Q: The target is a Crp/Fnr family transcriptional regulator from Gammaproteobacteria, possibly just one domain of it.

Target: MDAFDQLRKIFSALSGDDRNALLRYATFLHHDGDGVKSGEVVEAAAKENPQGLLRPKNERVVMAIRRLSETYPMLNHDKLLKQSADLMSAHLVSGREAAEVIDELEEIFQSHYQIYIDE

Starting minibinder: NEEEEEIIEELKKEVRKLKDEIDFLEHAIIELKKMKKKLKKLIKKYKKTGSEEAKEKIKKAKKRYKIASEDIKEVKEEIKDVKKELKEVEEKLN

Modelled complex:
Amino acid sequence: MDAFDQLRKIFSALSGDDRNALLRYATFLHHDGDGVKSGEVVEAAAKENPQGLLRPKNERVVMAIRRLSETYPMLNHDKLLKQSADLMSAHLVSGREAAEVIDELEEIFQSHYQIYIDE
Amino acid sequence: NEEEEEIIEELKKEVRKLKDEIDFLEHAIIELKKMKKKLKKLIKKYKKTGSEEAKEKIKKAKKRYKIASEDIKEVKEEIKDVKKELKEVEEKLN
């Protein structure tokens, strides 16, 4: 099966929102590709997008950490482990609210993603 | 052929991501076990005090200890599921 047939099958299985996201990304790649010349331009590495995983209601902190690691597979999880463990301890040992701790976890992962984008 | 090589590279990327996920979850279990140890020490400390305030803190710490134990169980099941997925992807590479 060639790549176009695979893409067609994937596109047909996507929701309307996901189809729009794919089209926006394809349009982005098409315009950026037009500006790159072979051999004389330092080619910028393609940056990976976060996965579109939705935050559940009443999420447990440990499951949020798993969801965020899955959302951002491009990040160095070793660096994120220490910060995630500190927040998990704030919840379990110090008794901070799960939703509040999860909000901070999301901010930490988003901050590291921004650093990845800016590299 | 080029199409086959592209599929193989995508599968290799998936293997790497799944292995990283397992490693991250295994380290999360280690941290949860450390938190259980901290909670057990807090319970022992509060039992020495004996006040009504200490009784409430013991109750909260015991509840959180149980939650941490349940979290470890759940993460272990997630690791099992991710390892199953990893095996399936690795089979496609063979």
């Amino acid at each position: 099966m060639d790549a176009f047939d695979q893409l067609r099958k994937i596109f047909s299985a996507l929701s309307g929102d996901d189809r729009n996201a794919l089209l926006r990304y394809a349009t982005f790649l098409h315009h950026d590709g037009d500006g790159v010349k072979s051999g004389e331009v330092v080619e910028a590495a393609a940056k990976e997008n976060p996965q579109g995983l939705l935050r559940p209601k009443n999420e447990r902190v440990v499951m949020a950490i798993r969801r965020l690691s899955e959302t951002y597979p491009m990040l160095n999880h070793d660096k994120l482990l220490k910060q995630s463990a500190d927040l998990m301890s704030a919840h379990l040992v110090s008794g901070r609210e799960a939703a509040e701790v999860i909000d901070e976890l999301e901010e930490i992962f988003q901050s590291h993603y921004q650093i990845y984008i800016d590299e | 052929n080029e199409e086959e090589e592209e599929i193989i590279e995508e599968l290799k990327k998936e293997v790497r991501k799944l292995k990283d996920e397992i490693d991250f979850l295994e380290h999360a279990i280690i941290e949860l076990k450390k938190m259980k140890k901290k909670l057990k020490k807090l319970i022992k400390k509060y039992k020495k005090t004996g006040s009504e305030e200490a009784k409430e803190k013991i109750k909260k710490a015991k509840k959180r200890y149980k939650i941490a134990s349940e979290d470890i169980k759940e993460v272990k099941e997630e690791i099992k599921d991710v390892k199953k997925e990893l095996k399936e992807v690795e089979e496609k590479l063979n």

A: All structures and outcomes here are computed, with a prediction model's interface score standing in for experiment.

Q: The first step is M35V. Met35, in the binder's first helix, rests against the target's Met88, Ser89, Leu92 and Val93. What happens?

A: Computed binding is essentially unchanged, so the starting sequence remains the working design. Valine loses Met88 but keeps the rest, suggesting that a shorter hydrophobic side chain suffices.

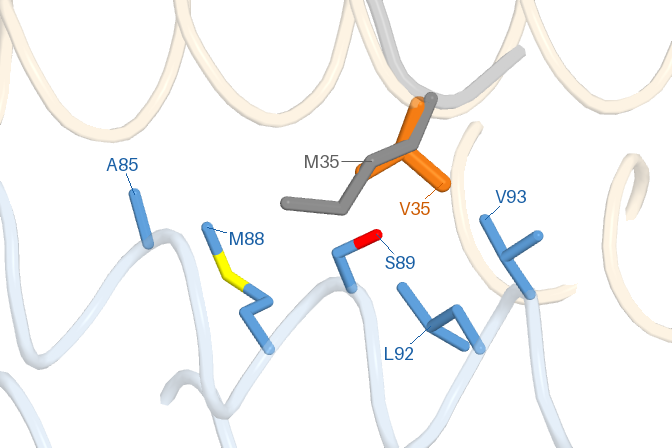
M35V near the target's Met88, Ser89, Leu92 and Val93, with the old side chain gray, the new one orange and target residues blue. Each close-up shows one of several predicted models, with close polar atoms joined by dashes; the description keeps to bonds found in a majority of the models.

Q: What about I7H? The binder's Ile7, early in that helix, has no consistent target contact.

A: Predicted binding holds level, and the substitution is left behind. Histidine finds no lasting partner either, which probably explains it.

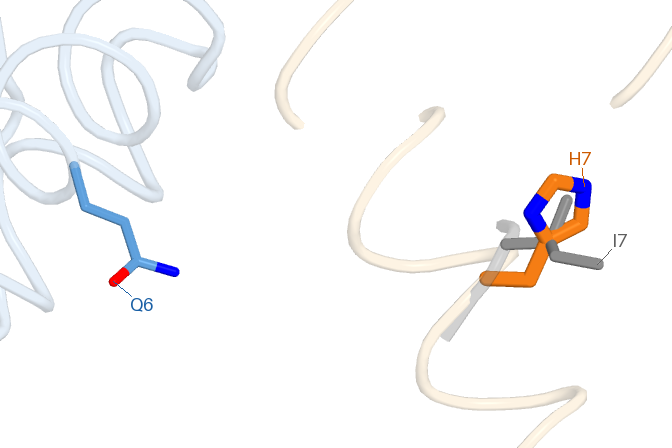
I7H with the target's Gln6.

Q: And E3L/R64L? The binder's Glu3 has no regular partner. Its Arg64, in the second helix, lies against the target's Leu92 and hydrogen-bonds to the Val93 backbone.

A: The variant is far less likely to bind, by the model, which cannot place it reliably. Leucine's inability to make that hydrogen bond is a plausible cause, though the substitutions are not separated.

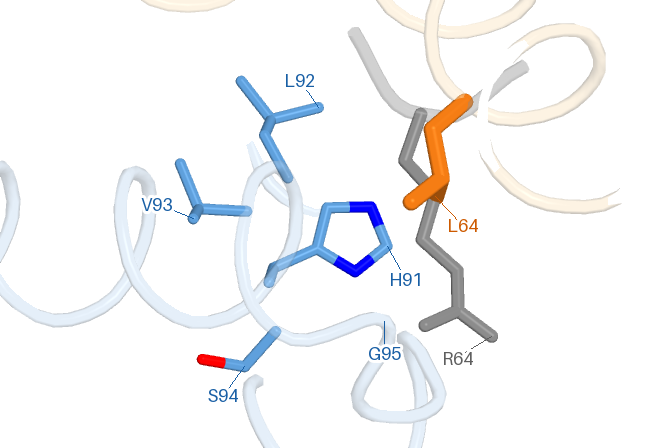
R64L beside the target's Leu92 and Val93.

Q: How does L25Y fare? Leu25, in the binder's first helix, leans on the target's Arg66.

A: Computed binding goes down sharply. Tyrosine still touches Arg66, but the binder's Glu21 loses its salt bridge there, and its Glu78 nears the target's like-charged Glu70. The bulky ring may disturb this charged neighborhood.

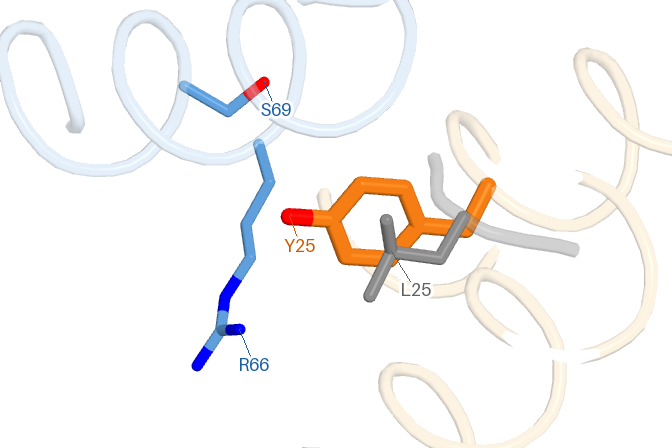
L25Y with the target's Arg66 and Ser69.

Q: Next is E21G/F24Y. The binder's Glu21 pairs with the target's Arg66, close to the target's Glu70. The binder's Phe24 nestles among the target's Ile65, Ser69, His77 and Leu81.

A: Predicted binding is much weaker. Glycine only grazes Arg66, while tyrosine keeps the ring's contacts, adds Leu80 and hydrogen-bonds to His77. Glycine may destabilize the helix, or the hydroxyl may suit this largely hydrophobic site poorly.

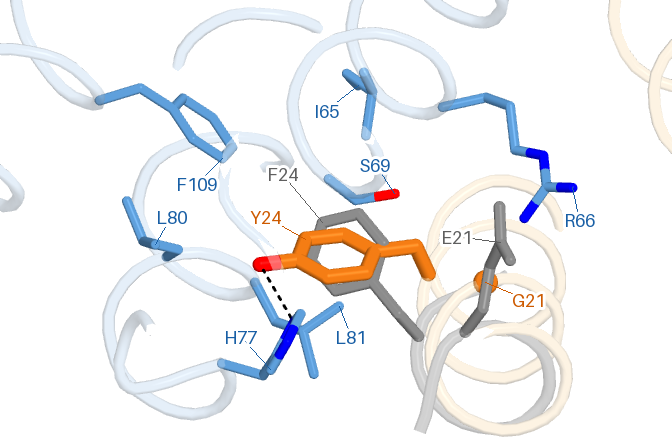
E21G/F24Y among the target's Ile65, Arg66, Ser69, His77, Leu80 and Leu81.

Q: What does F24V/R64Y do, replacing that same ring and the arginine bonded to the target's Val93 backbone?

A: It is far inferior by the score. Valine reaches only the target's Ser69, and tyrosine touches Leu92 and Gly95 without the hydrogen bond. Either loss could be responsible, and a new salt bridge from the binder's Glu70 to the target's Arg60 does not compensate.

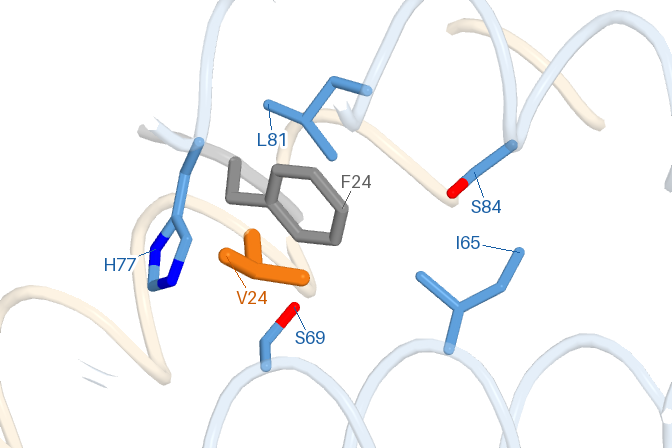
F24V with the target's Ile65, Ser69, His77 and Leu81.

Q: And E3F/D71E? The binder's Glu3 lies outside the interface. Its Asp71, in the second helix, forms a salt bridge with the target's Arg60 and touches Val62.

A: Computed binding goes down steeply, and no dependable arrangement emerges. Glutamate keeps the charge, so its extra length may be the trouble, but Phe3 could contribute.

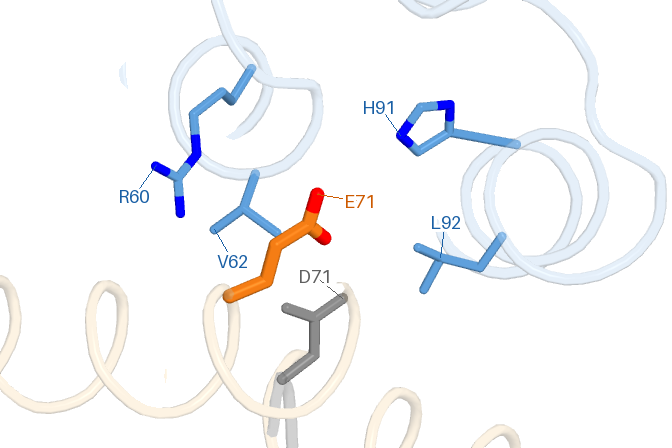
D71E near the target's Arg60 and Val62.

Q: E21K reverses the binder's charge beside the target's Arg66 and Glu70. What follows?

A: By the model, binding becomes much less likely. Lysine pairs with the target's Glu70, which the binder's Glu78 also approaches. Repulsion between those glutamates, or between lysine and Arg66, may outweigh the new bridge.

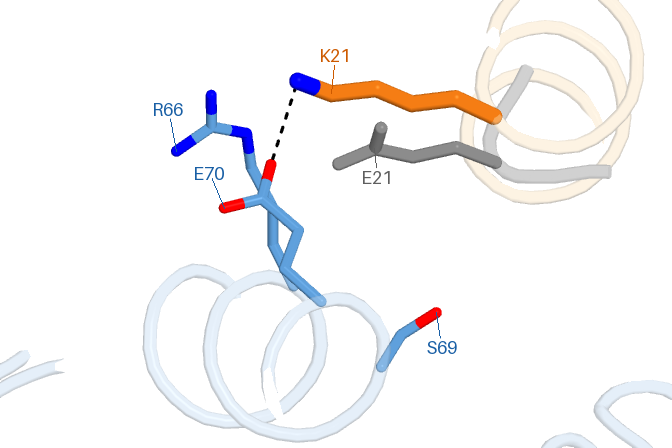
E21K with the target's Arg66, Ser69 and Glu70.

Q: What about F24Y/D71E, changing the binder's ring by the target's Ile65 and Leu81 and its aspartate at the target's Arg60?

A: Predicted binding is far weaker, with no trustworthy placement to inspect. Both substitutions have appeared in other unfavorable pairs, so either may be at fault.

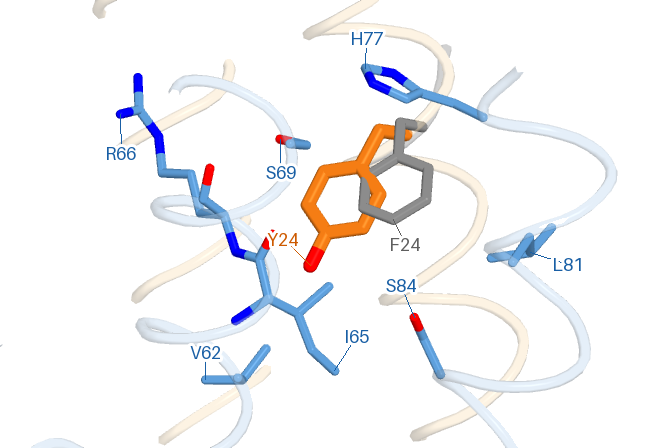
F24Y, laid onto the earlier design's pose, with the target's Ile65, Ser69, His77 and Leu81.

Q: Now E21A/M35I, at the binder's glutamate paired with the target's Arg66 and its methionine on the target's Met88, Ser89, Leu92 and Val93?

A: Computed binding goes up, and this becomes the working design. Alanine scarcely reaches Arg66, so that salt bridge is dispensable. Isoleucine keeps Met88, Ser89 and Leu92. Removing a negative charge near the target's Glu70 while preserving the helix may help, as may isoleucine's fit.

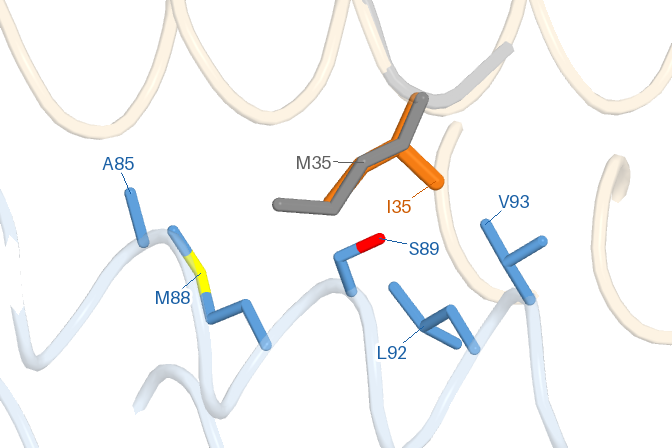
M35I against the target's Met88, Ser89, Leu92 and Val93.

Q: How about E70N/V75D, in the binder's second helix? Its Glu70 just brushes the target's Arg60, and its Val75 sits on the target's Val62.

A: The pair is greatly inferior by the score. Asparagine has no stable contact, and aspartate bridges to Arg60. The binder's Lys17 and Leu25 lose their partners, suggesting that a charge in place of hydrophobic packing shifts the binder.

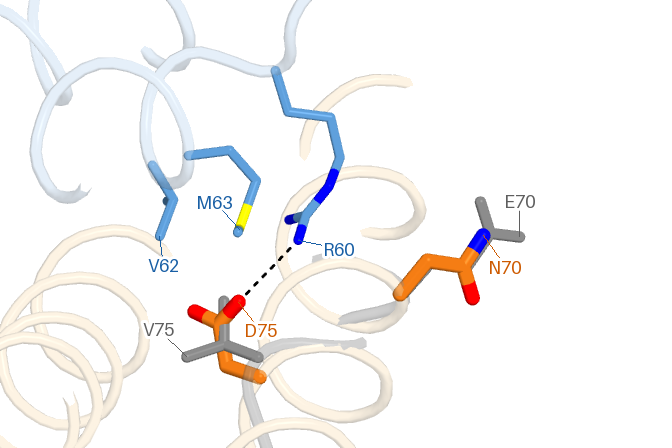
E70N/V75D near the target's Arg60, Val62 and Met63, with the old binder laid onto the new pose.

Q: What does R64Q do to the binder's hold on the target's Leu92 and Val93 backbone?

A: Predicted binding is weaker. Glutamine retains Leu92 but misses the hydrogen bond, as tyrosine did. This lone substitution suggests that arginine's long reach to the backbone matters.

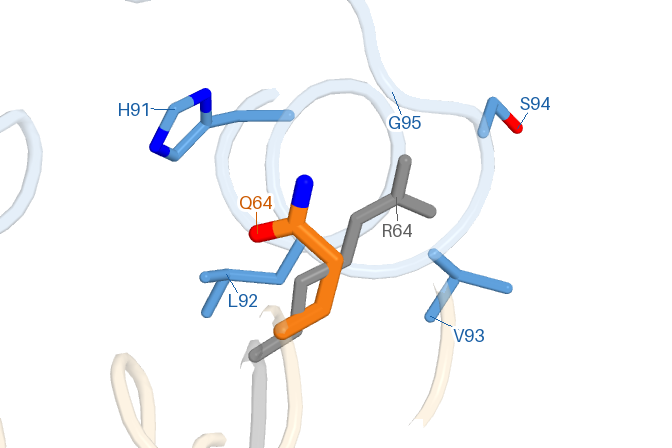
R64Q beside the target's Leu92 and Val93.

Q: And E78Q? Glu78, in the binder's second helix, lies against the target's Arg66 and forms a salt bridge with it.

A: The model rates it more likely to bind, making it the working design. Glutamine stays against Arg66 without the bridge. The binder's Phe24 gains the target's Leu80 and Phe109, and its Ala28 gains Met88. Shedding a charge that can stray near the target's Glu70 may let the binder settle better.

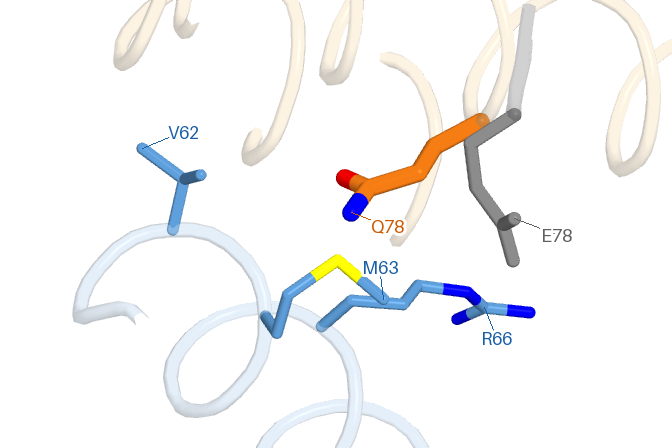
E78Q with the target's Val62, Met63 and Arg66.

Q: What comes of K17F/L25F? Lys17, in the binder's first helix, pairs with the target's Glu48 and touches Pro73, while the binder's Leu25 meets the target's Arg66.

A: Computed binding goes down. Phe17 contacts the target's Ser69, Glu70, Pro73 and His77, and Phe25 contacts Arg66 and Ser69. The earlier tyrosine result casts suspicion on a ring at position 25, though this pair cannot confirm it.

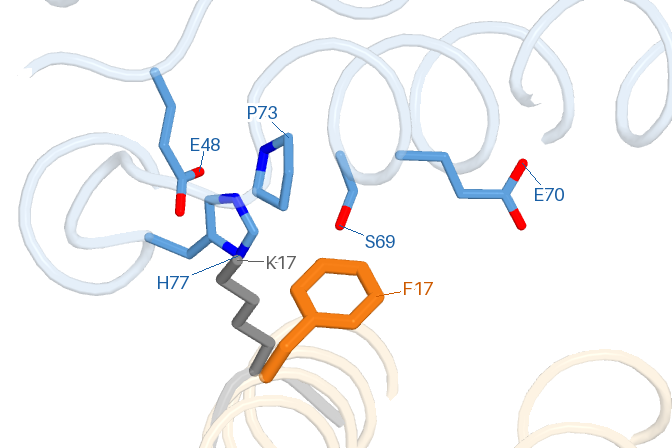
K17F with the target's Glu48, Ser69, Glu70, Pro73 and His77.

Q: And K17N/D71E, at the binder's salt bridges to the target's Glu48 and Arg60?

A: Predicted binding is much weaker. Both bridges disappear, leaving asparagine on Pro73 and glutamate on Val62, although the binder's Lys13 picks up Glu48. Every pair containing D71E fares badly, hinting that aspartate's length suits Arg60.

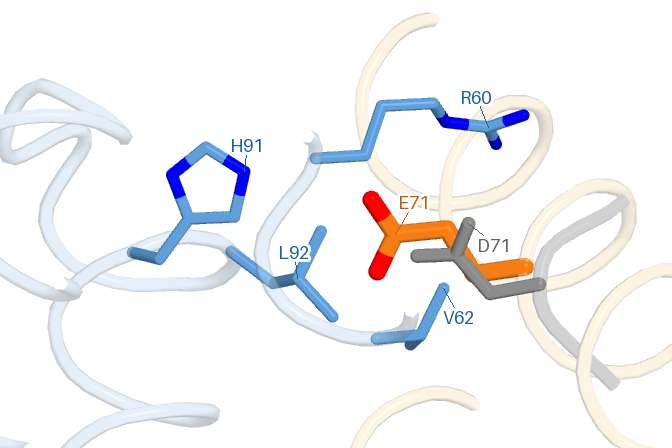
D71E beside the target's Arg60 and Val62.

Q: What about K17F/A28I? The binder's Lys17 meets the target's Glu48 and Pro73, and its Ala28, midway along the first helix, touches the target's Met88.

A: This is superior by the score and becomes the working design. Phe17 lies against the target's Glu48, Pro73 and Met74, while the binder's Lys13 takes over the salt bridge. Ile28 reaches Ile65, Leu81 and Met88, though Phe24 gives up Leu80 and Phe109. Fuller hydrophobic packing probably helps, but neither substitution can be credited alone.

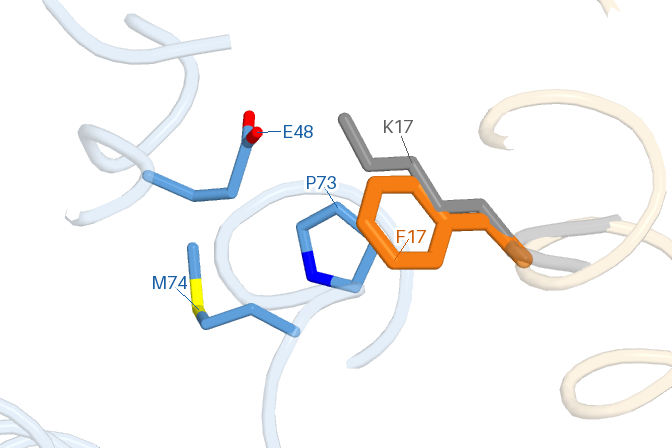
K17F with the target's Glu48, Pro73 and Met74, with the old binder laid onto the new pose.

Q: Which design is best overall?

A: That last one, carrying K17F/E21A/A28I/M35I/E78Q. Its predicted binding is far stronger than the starting design's, with a confidently modelled interface.

Final design: NEEEEEIIEELKKEVRFLKDAIDFLEHIIIELKKIKKKLKKLIKKYKKTGSEEAKEKIKKAKKRYKIASEDIKEVKEQIKDVKKELKEVEEKLN

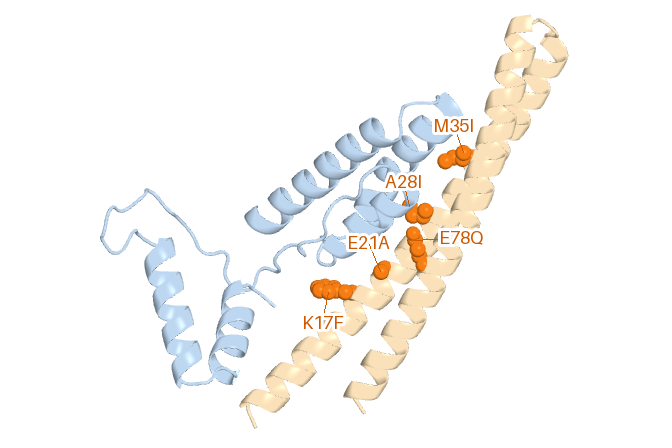
The whole final complex, with the target pale blue, the binder pale orange and side chains that differ from the start as orange spheres.

Q: What does this target want from a binder?

A: The predictions favor a hydrophobic stripe along the binder's first helix: Phe17 at the target's Pro73 and Met74, Phe24 and Ile28 at its Ile65 and Leu81, and Leu32 and Ile35 around its Met88. On the binder's second helix, they favor Arg64 reaching the target's Val93 backbone, Asp71 and Glu74 pairing with its Arg60, and Val75 covering its Val62. Near the target's Arg66, the best design uses uncharged Ala21, Leu25 and Gln78.

They disfavor lysine at binder position 21, rings at 25 and replacing Arg64. On evidence from paired substitutions only, they also argue against glycine at 21, tyrosine or valine at 24, glutamate at 71 and aspartate at 75.